# Redesigning a minibinder against a Bacillus EVE domain-containing protein

The target is an EVE domain-containing protein from Bacillus.

Target sequence: MPKAYLVNTNKSQNPLNEAEMLEEQKVAAYYSPWKYLINHIEANDMVFLYSNGNGIIARGIGSGIIEKAGEEDLEHFMPLLQFEKLEEPLPPSGIVQLAQGVTDENYKIKWNQTLIHLQGFIGEEIWRYITKNNL

Starting binder sequence: DEELFDEFLGVASQYQRIVMALDLFKKSGNTDKETEKFLLEKAIEYADKFIEITDKVMAEGKSPYGLTEEILEEMKSEAAKYKAYAEEKLKEV

Computed backbone of the complex, before any changes:
């Protein structure tokens, strides 16, 4: 079963990076060592772009193709397939509620990470919800 | 393990800040030798700290953020090259 990831765009660090991910339909991370988090994503994994203060703003399927850009490969990125920008963000509370609905009421997400791993069945629940409600 | 992962996060983020600072220094066209020396010295210091904490995590068989041993080795290898680069540049300042 494919895995799922919430990937923080780190908008507060550089808002141009988030805009570029949306425009180019990719997931990216910048500068060592955190750029290497992109290398963890595999083909067919579900990827949710997370914007601090807003929630999930876009989703796609990992292409599995790891590309590098910028001087000294300062950016690592992966093109996303089936890319969709959400009309309205799915807020953190909604993400937690969906995860708890398929796990238990004590399930918690540790939001202080650039890349958050979710089990595939949790990702599928979030994916289905977004398809029905946020596109 | 939570303490170890918090330490890893802190050290890695501090290392990233120096990598970014040197990149921005170069892109700004700044030629101040004292600033360059300071940033290069910090790059060496923080690359070493990152290598050290990464070695500790790997020696304990841990996987912060789900990072595989292969990815951790790649991060460490790059940090070692970055340190060597900073050491060479420091000779020119």
């Amino acid at each position: 079963m494919p895995k799922a990831y919430l990937v923080n765009t780190n908008k507060s660090q550089n808002p141009l990076n988030e805009a570029e991910m949306l425009e180019e339909q990719k997931v990216a991370a910048y500068y060592s060592p955190w750029k290497y988090l992109i290398n963890h994503i595999e083909a067919n994994d579900m990827v949710f772009l997370y914007s601090n203060g807003n929630g999930i703003i876009a989703r796609g399927i990992g292409s599995g193709i790891i590309e590098k850009a910028g001087e000294e490969d300062l950016e690592h990125f992966m093109p996303l397939l089936q890319f969709e920008k959400l009309e309205e963000p799915l807020p953190p509370s909604g993400i937690v509620q969906l995860a708890q609905g398929v796990t238990d009421e004590n399930y918690k997400i540790k939001w202080n990470q650039t890349l958050i791993h979710l089990q595939g069945f949790i990702g599928e629940e979030i994916w289905r919800y977004i398809t029905k409600n946020n596109l | 393990d939570e303490e170890l992962f918090d330490e890893f996060l802190g050290v890695a983020s501090q290392y990233q800040r120096i990598v970014m600072a040197l990149d921005l220094f170069k892109k700004s066209g700044n030629t101040d030798k004292e600033t360059e020396k300071f940033l290069l010295e910090k790059a060496i210091e923080y690359a070493d700290k990152f290598i050290e904490i990464t070695d500790k995590v790997m020696a304990e068989g841990k996987s912060p953020y789900g990072l595989t041993e292969e990815i951790l080795e790649e991060m460490k290898s790059e940090a070692a090259k970055y340190k060597a680069y900073a050491e060479e540049k420091l000779k020119e300042v």

All structures and binding outcomes here are computed predictions, and none comes from an experiment.

## Met20 to Leu

The binder's Met20, in helix 1, rests against target Tyr31. In the model, substituting Leu hurts binding badly. No credible complex emerges, so the starting design remains the running best. Leucine's forked side chain may fit poorly where flexible methionine can adapt.

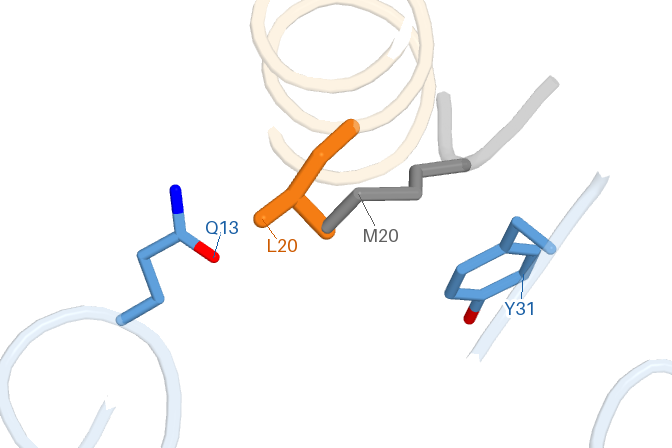
Met20 to Leu beside target Gln13 and Tyr31, with the old side chain gray, the new one orange and target residues blue. These views use one predicted model apiece and draw its polar contacts as dashes; only those that persist from model to model count as bonds in the text.

## Ser13 to Ala

Binder Ser13, in helix 1, hydrogen-bonds to target Trp34. Ala here is predicted to be detrimental to binding, and is dropped. It only grazes Trp34, while binder Gln16 loses contact with target Tyr31 and binder Glu78 loses its hydrogen bond to target Tyr36. Removing the hydroxyl probably costs a useful polar anchor.

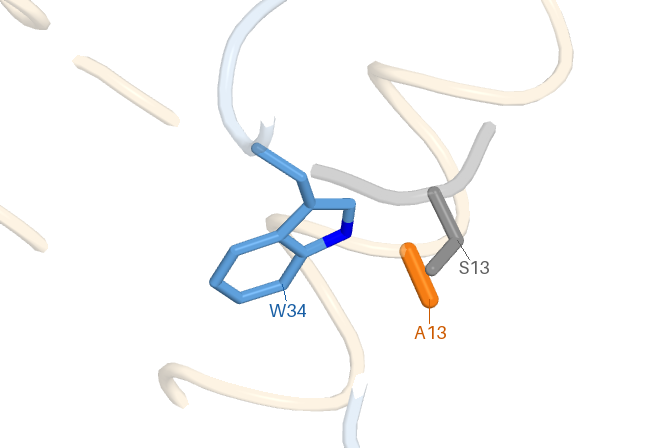
Ser13 to Ala beside target Trp34.

## Ser13 to Asn, Tyr15 to Phe and Met58 to Ile

Alongside binder Ser13 and its bond to target Trp34, this candidate changes Tyr15, which lies against target Ser32 and Pro33, and Met58, a helix 2 residue without lasting target contact. Together the substitutions stabilize the modelled complex, giving a new running best.

Asn13 keeps the hydrogen bond, Phe15 keeps only the Pro33 contact, and Ile58 stays off the interface. Binder Leu67 loses touch with target Leu37. These contacts do not explain the gain, and no single substitution can be credited.

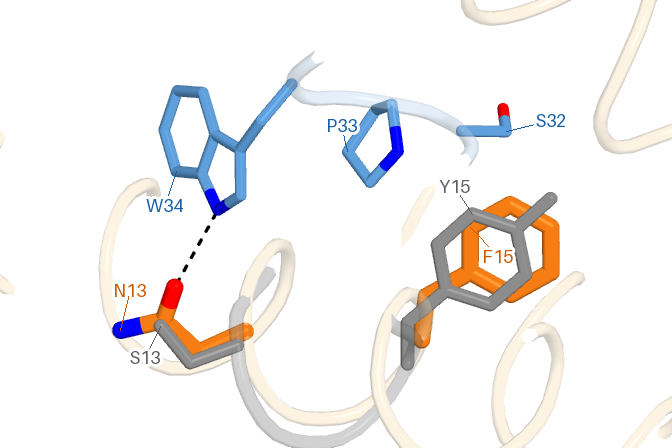
Tyr15 to Phe and Ser13 to Asn with target Ser32, Pro33 and Trp34.

## Ala12 to Val, Asn13 to Tyr and Val19 to Ala

In binder helix 1, Ala12 touches target Trp34, Asn13 hydrogen-bonds to it, and Val19 meets target Tyr31. Substituting Val, Tyr and Ala respectively produces much weaker predicted binding. The candidate has no reliable placement and is discarded. Crowding at Trp34 and lost packing at Tyr31 are both plausible causes.

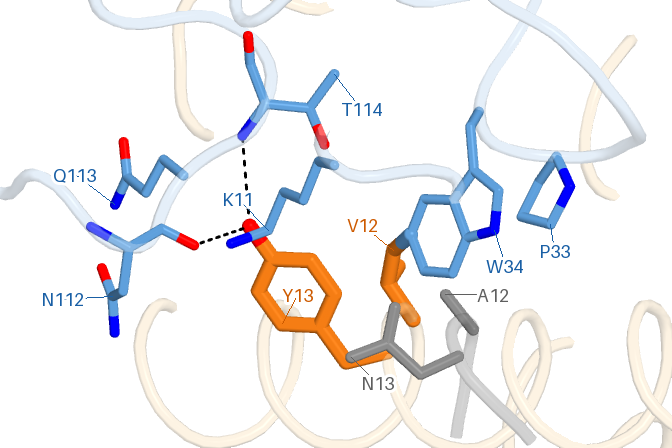
Ala12 to Val and Asn13 to Tyr near target Pro33, Trp34 and Gln113.

## Ala12 to Gly

This candidate removes the methyl group that binder Ala12 presents to target Trp34. Per the model, Gly probably boosts affinity, and it joins the running best.

Gly12 only brushes target Pro33 and Trp34, but binder Asp6 gains a salt bridge to target Lys110, Leu9 reaches target Gln113, and Tyr65 hydrogen-bonds to that same glutamine. Glycine usually destabilizes a helix, yet here the extra room may let the surfaces settle closer.

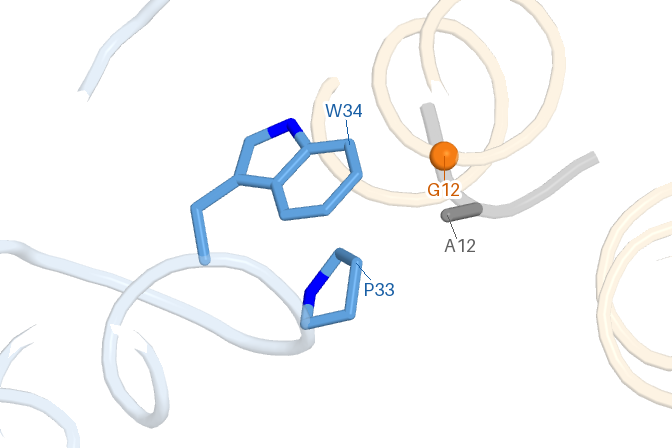
Ala12 to Gly beside target Pro33 and Trp34.

## Met20 to His and Tyr65 to Phe

Binder Met20 now touches target Gln13 and Tyr31. Tyr65, in a binder loop, contacts target Leu37, Gln113 and Leu115, and hydrogen-bonds to Gln113. The paired substitutions hurt predicted binding and are not kept.

His20 retains both neighbors and adds a hydrogen bond to Gln13, whereas Phe65 merely leans on Gln113. The missing tyrosine hydroxyl is the likelier cause, though this pair cannot establish that.

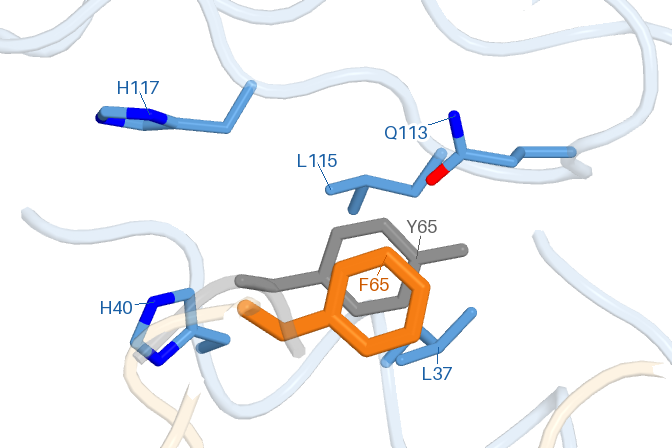
Tyr65 to Phe among target Leu37, His40, Gln113 and Leu115.

## Met20 to His and Met75 to Val

The substitution at binder Met20, next to target Gln13 and Tyr31, now accompanies one at Met75, which reaches from helix 3 to target Pro33, Trp34, Tyr36 and Leu37. The pair is predicted to be highly detrimental and is set aside. The model finds no convincing arrangement, perhaps because valine is too short to fill methionine's place.

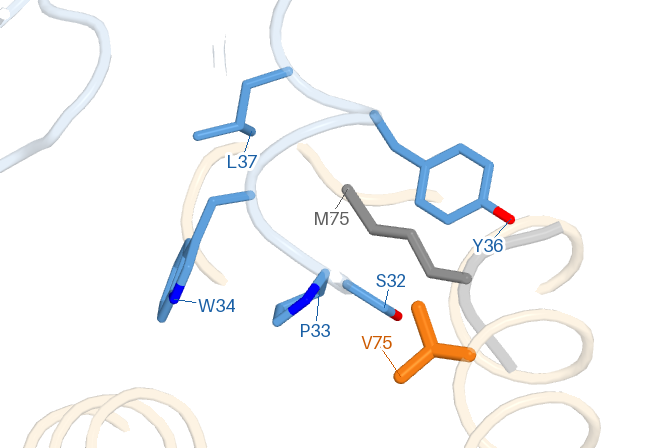
Met75 to Val with target Pro33, Trp34, Tyr36 and Leu37.

## Phe8 to Trp and Thr35 to Leu

Binder Phe8, in helix 1, lies against target Trp34, while binder Thr35, in helix 2, makes no persistent target contact. The substitutions stabilize the predicted complex, and both enter the running best.

Trp8 still meets Trp34, and Leu35 remains off the interface. The larger ring may cover Trp34 better, or leucine may favor the binder's helix, but their contributions cannot be separated.

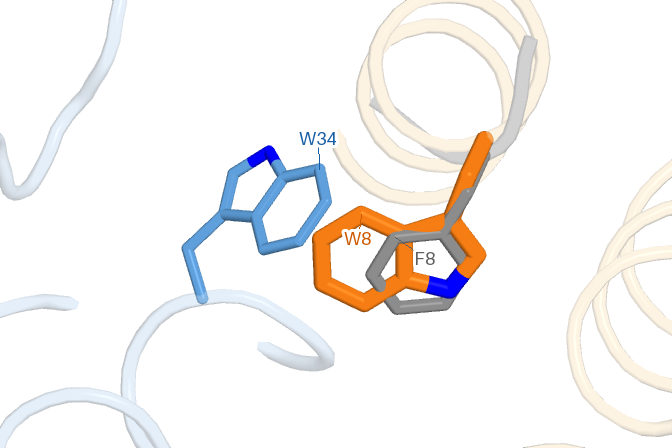
Phe8 to Trp beside target Trp34.

## Met20 to His and Met75 to Val, with Trp8 and Leu35 present

In the updated binder, Met20 still touches target Gln13 and Tyr31, and Met75 still spans target Pro33, Trp34, Tyr36 and Leu37. Here His and Val produce far weaker predicted binding, again without a trustworthy complex. Trp8 and Leu35 apparently cannot compensate, and the running best stands.

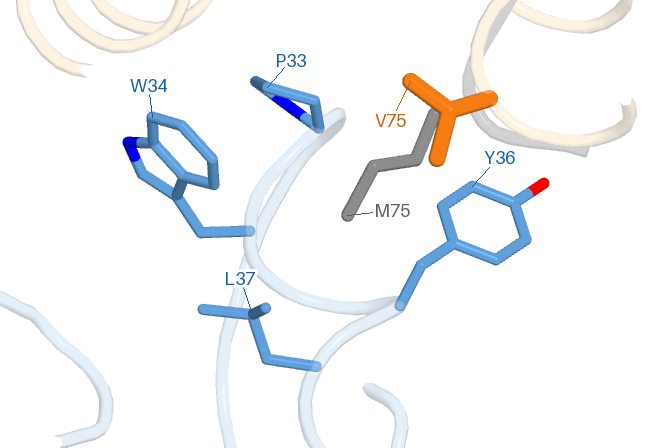
Met75 to Val, laid onto the earlier design's pose, with target Pro33, Trp34, Tyr36 and Leu37.

## Asp23 to Arg

Binder Asp23, in helix 1, both contacts and hydrogen-bonds to target Tyr31, but sits near the like-charged target Glu71. Per the model, Arg probably lowers affinity sharply, so Asp stays.

Arg23 touches target Tyr31 and Leu74 without the hydrogen bond. Binder Lys26 switches its salt bridge from target Glu71 to Glu72, and binder Met75 loses target Leu37. Aspartate's short reach and hydrogen bond seem to matter more than the nearby repulsion.

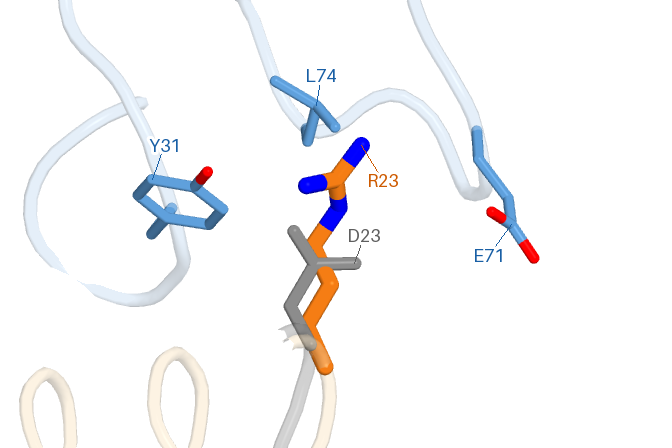
Asp23 to Arg with target Tyr31, Glu71 and Leu74.

## Val19 to Met, Tyr65 to Phe and Ile71 to Val

Binder Val19 touches target Tyr31, and binder Ile71, in helix 3, meets target Asn39 and His40. Binder Tyr65 contacts target Leu37, Gln113 and Leu115, hydrogen-bonding to Gln113 and the Leu115 backbone, and through its own backbone to His40. The substitutions hurt computed binding and are not retained.

Met19 keeps Tyr31, but Phe65 loses Gln113 and the bond to Leu115, while Val71 only skims target Tyr36. Binder Tyr82 gains target Ser32, though Gln16, Met75 and Glu78 each shed contact. The lost hydroxyl and shortened residue 71 may both contribute.

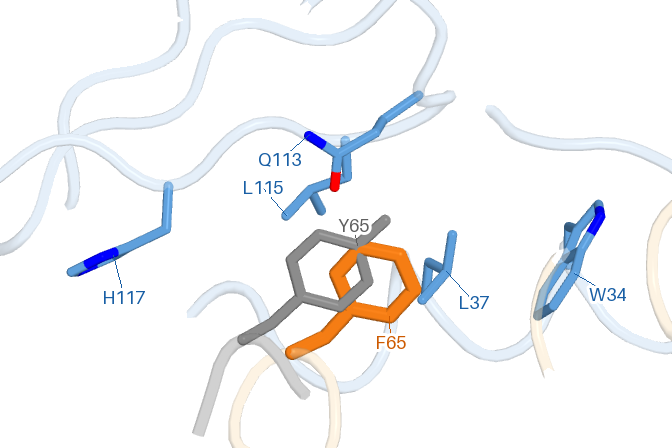
Tyr65 to Phe among target Trp34, Leu37, Gln113 and Leu115.

## Met20 to His

Binder Met20, against target Gln13 and Tyr31, now changes alone. His is predicted to be roughly neutral for binding, and the running best keeps Met.

The flat ring touches the same neighbors, apparently fitting where leucine did not. This suggests that Phe65 and Val75 drove the losses in the earlier His20 pairs.

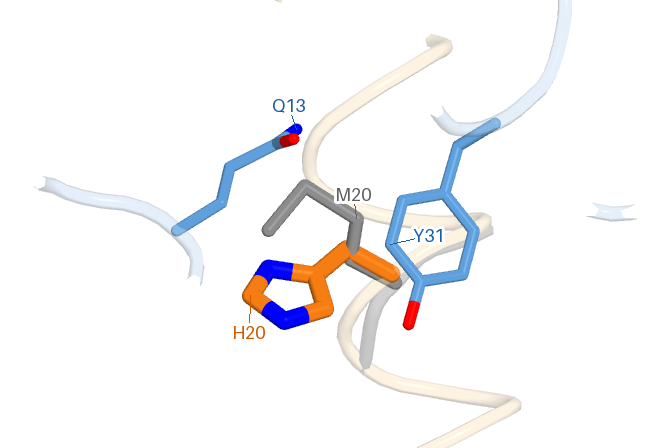
Met20 to His beside target Gln13 and Tyr31.

## Met20 to His and Asp23 to Arg

Both binder residues contact target Tyr31, with Met20 also touching target Gln13 and Asp23 supplying a hydrogen bond. Replacing them greatly destabilizes the modelled complex, leaving no dependable pose, and the candidate is dropped. Given the single substitutions, Arg23 is probably the main cause.

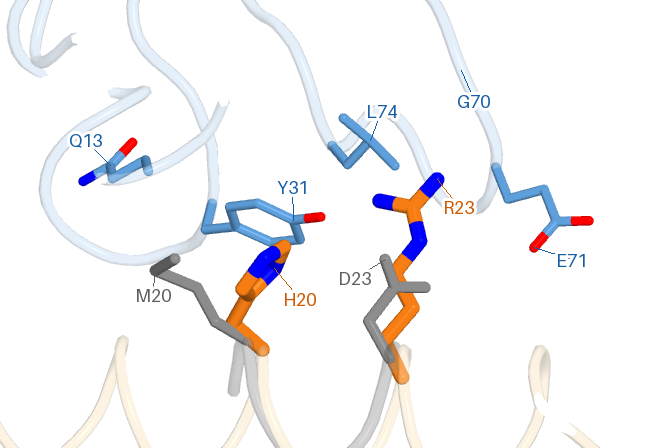
Asp23 to Arg and Met20 to His, laid onto the earlier design's pose, near target Gln13, Tyr31 and Glu71.

## Asn13 to Thr, Gln16 to Ala and Phe50 to Leu

Binder Asn13 hydrogen-bonds to target Trp34. Binder Gln16 bonds to the backbone of target Tyr30 and lies along Ser32, Pro33 and Trp34, while Phe50 reaches target Pro33 from binder helix 2. The substitutions produce much weaker predicted binding and are discarded.

The model cannot place this candidate with confidence. Alanine cannot make glutamine's side-chain hydrogen bond, but any of the changes could be responsible.

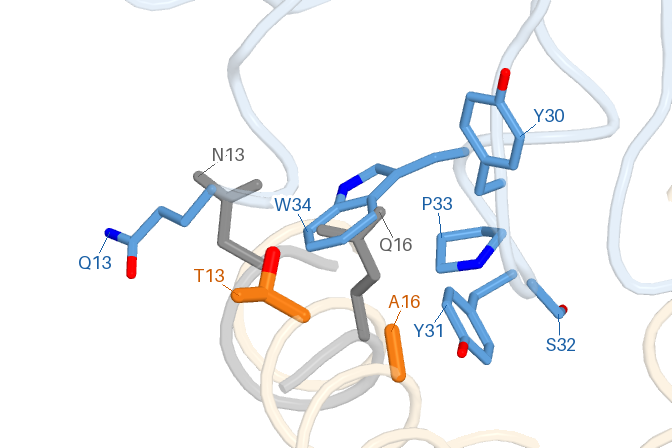
Gln16 to Ala and Asn13 to Thr near target Tyr30, Ser32, Pro33 and Trp34.

## Met75 to Val

Binder Met75, spanning target Pro33, Trp34, Tyr36 and Leu37, now changes by itself. Per the model, Val probably lowers affinity substantially, so Met stays.

Val75 reaches only Pro33 and Tyr36. Binder Trp8, Gln16 and Leu67 find new contacts, but Phe15 loses target Pro33, and Gln16 loses target Ser32 and its bond to Tyr30. The short, branched side chain likely leaves a gap that shifts the interface, consistent with both earlier Val75 candidates.

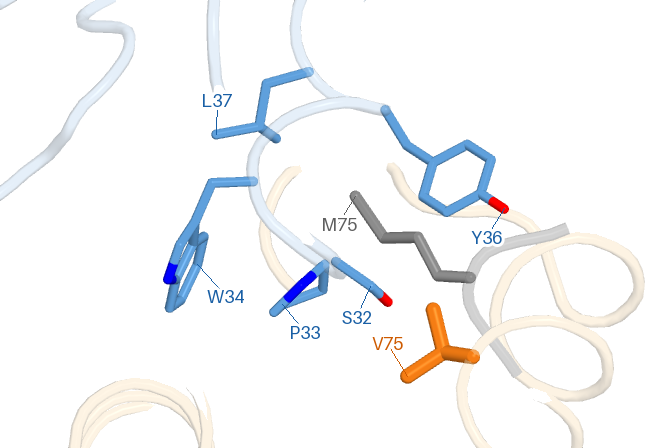
Met75 to Val among target Ser32, Pro33, Trp34, Tyr36 and Leu37.

## Phe50 to Ile, Leu67 to Val and Glu74 to Arg

Binder Phe50 touches target Pro33, the binder's loop residue Leu67 meets target Leu37 and His40, and binder Glu74, in helix 3, rests on target Tyr36. These substitutions severely hurt predicted binding and are not kept. No credible complex forms, and the smaller hydrophobic side chains cannot be disentangled from the charge reversal.

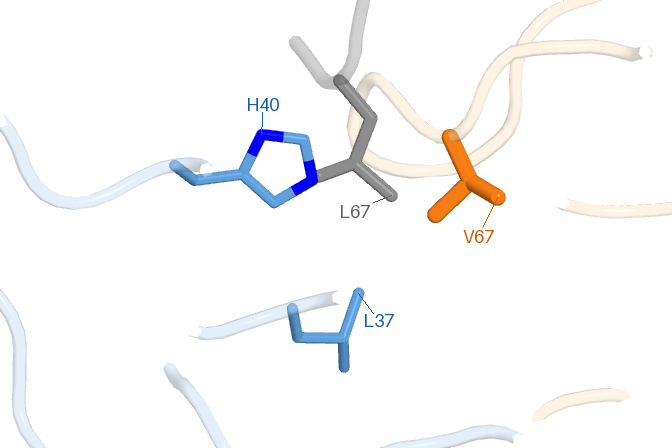
Leu67 to Val beside target Leu37 and His40.

## The best design and what the target favors

The overall best carries Phe8 to Trp, Ala12 to Gly, Ser13 to Asn, Tyr15 to Phe, Thr35 to Leu and Met58 to Ile. It is predicted to bind far better than the starting design, with a confidently modelled interface.

Final binder sequence: DEELFDEWLGVGNQFQRIVMALDLFKKSGNTDKELEKFLLEKAIEYADKFIEITDKVIAEGKSPYGLTEEILEEMKSEAAKYKAYAEEKLKEV

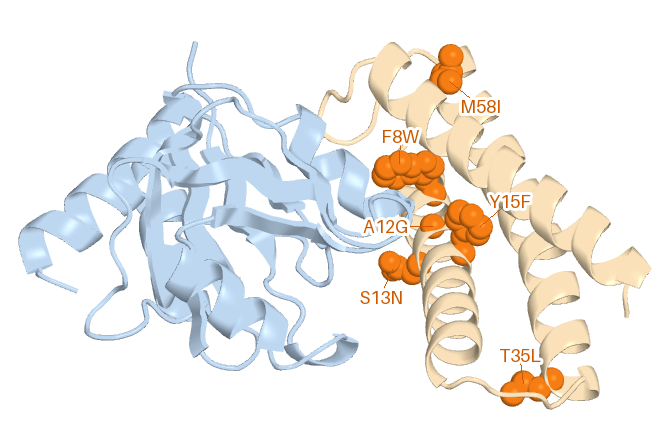
The whole final complex, with the target pale blue, the binder pale orange and side chains that differ from the start as orange spheres.

The predictions favor a binder fitted closely around the target's stretch from Tyr30 to His40. At target Trp34, they favor an aromatic ring at binder position 8, glycine at 12 and a small hydrogen-bonding side chain such as Asn at 13. Long, flexible Met75 covers target Pro33, Trp34, Tyr36 and Leu37. At target Tyr31, binder position 20 accepts Met or His, and position 23 favors Asp despite the neighboring negative charge.

Support for keeping binder Gln16, Val19, Phe50, Leu67, Ile71, Glu74 and the Tyr65 hydroxyl is less direct, because they change only in combinations. Binder Glu2, Asp6, Lys26 and Glu78 supply salt bridges whose importance is untested. The clearest substitutions to avoid, according to the predictions, are Ala at binder position 13, Leu at 20, Arg at 23 and Val at 75.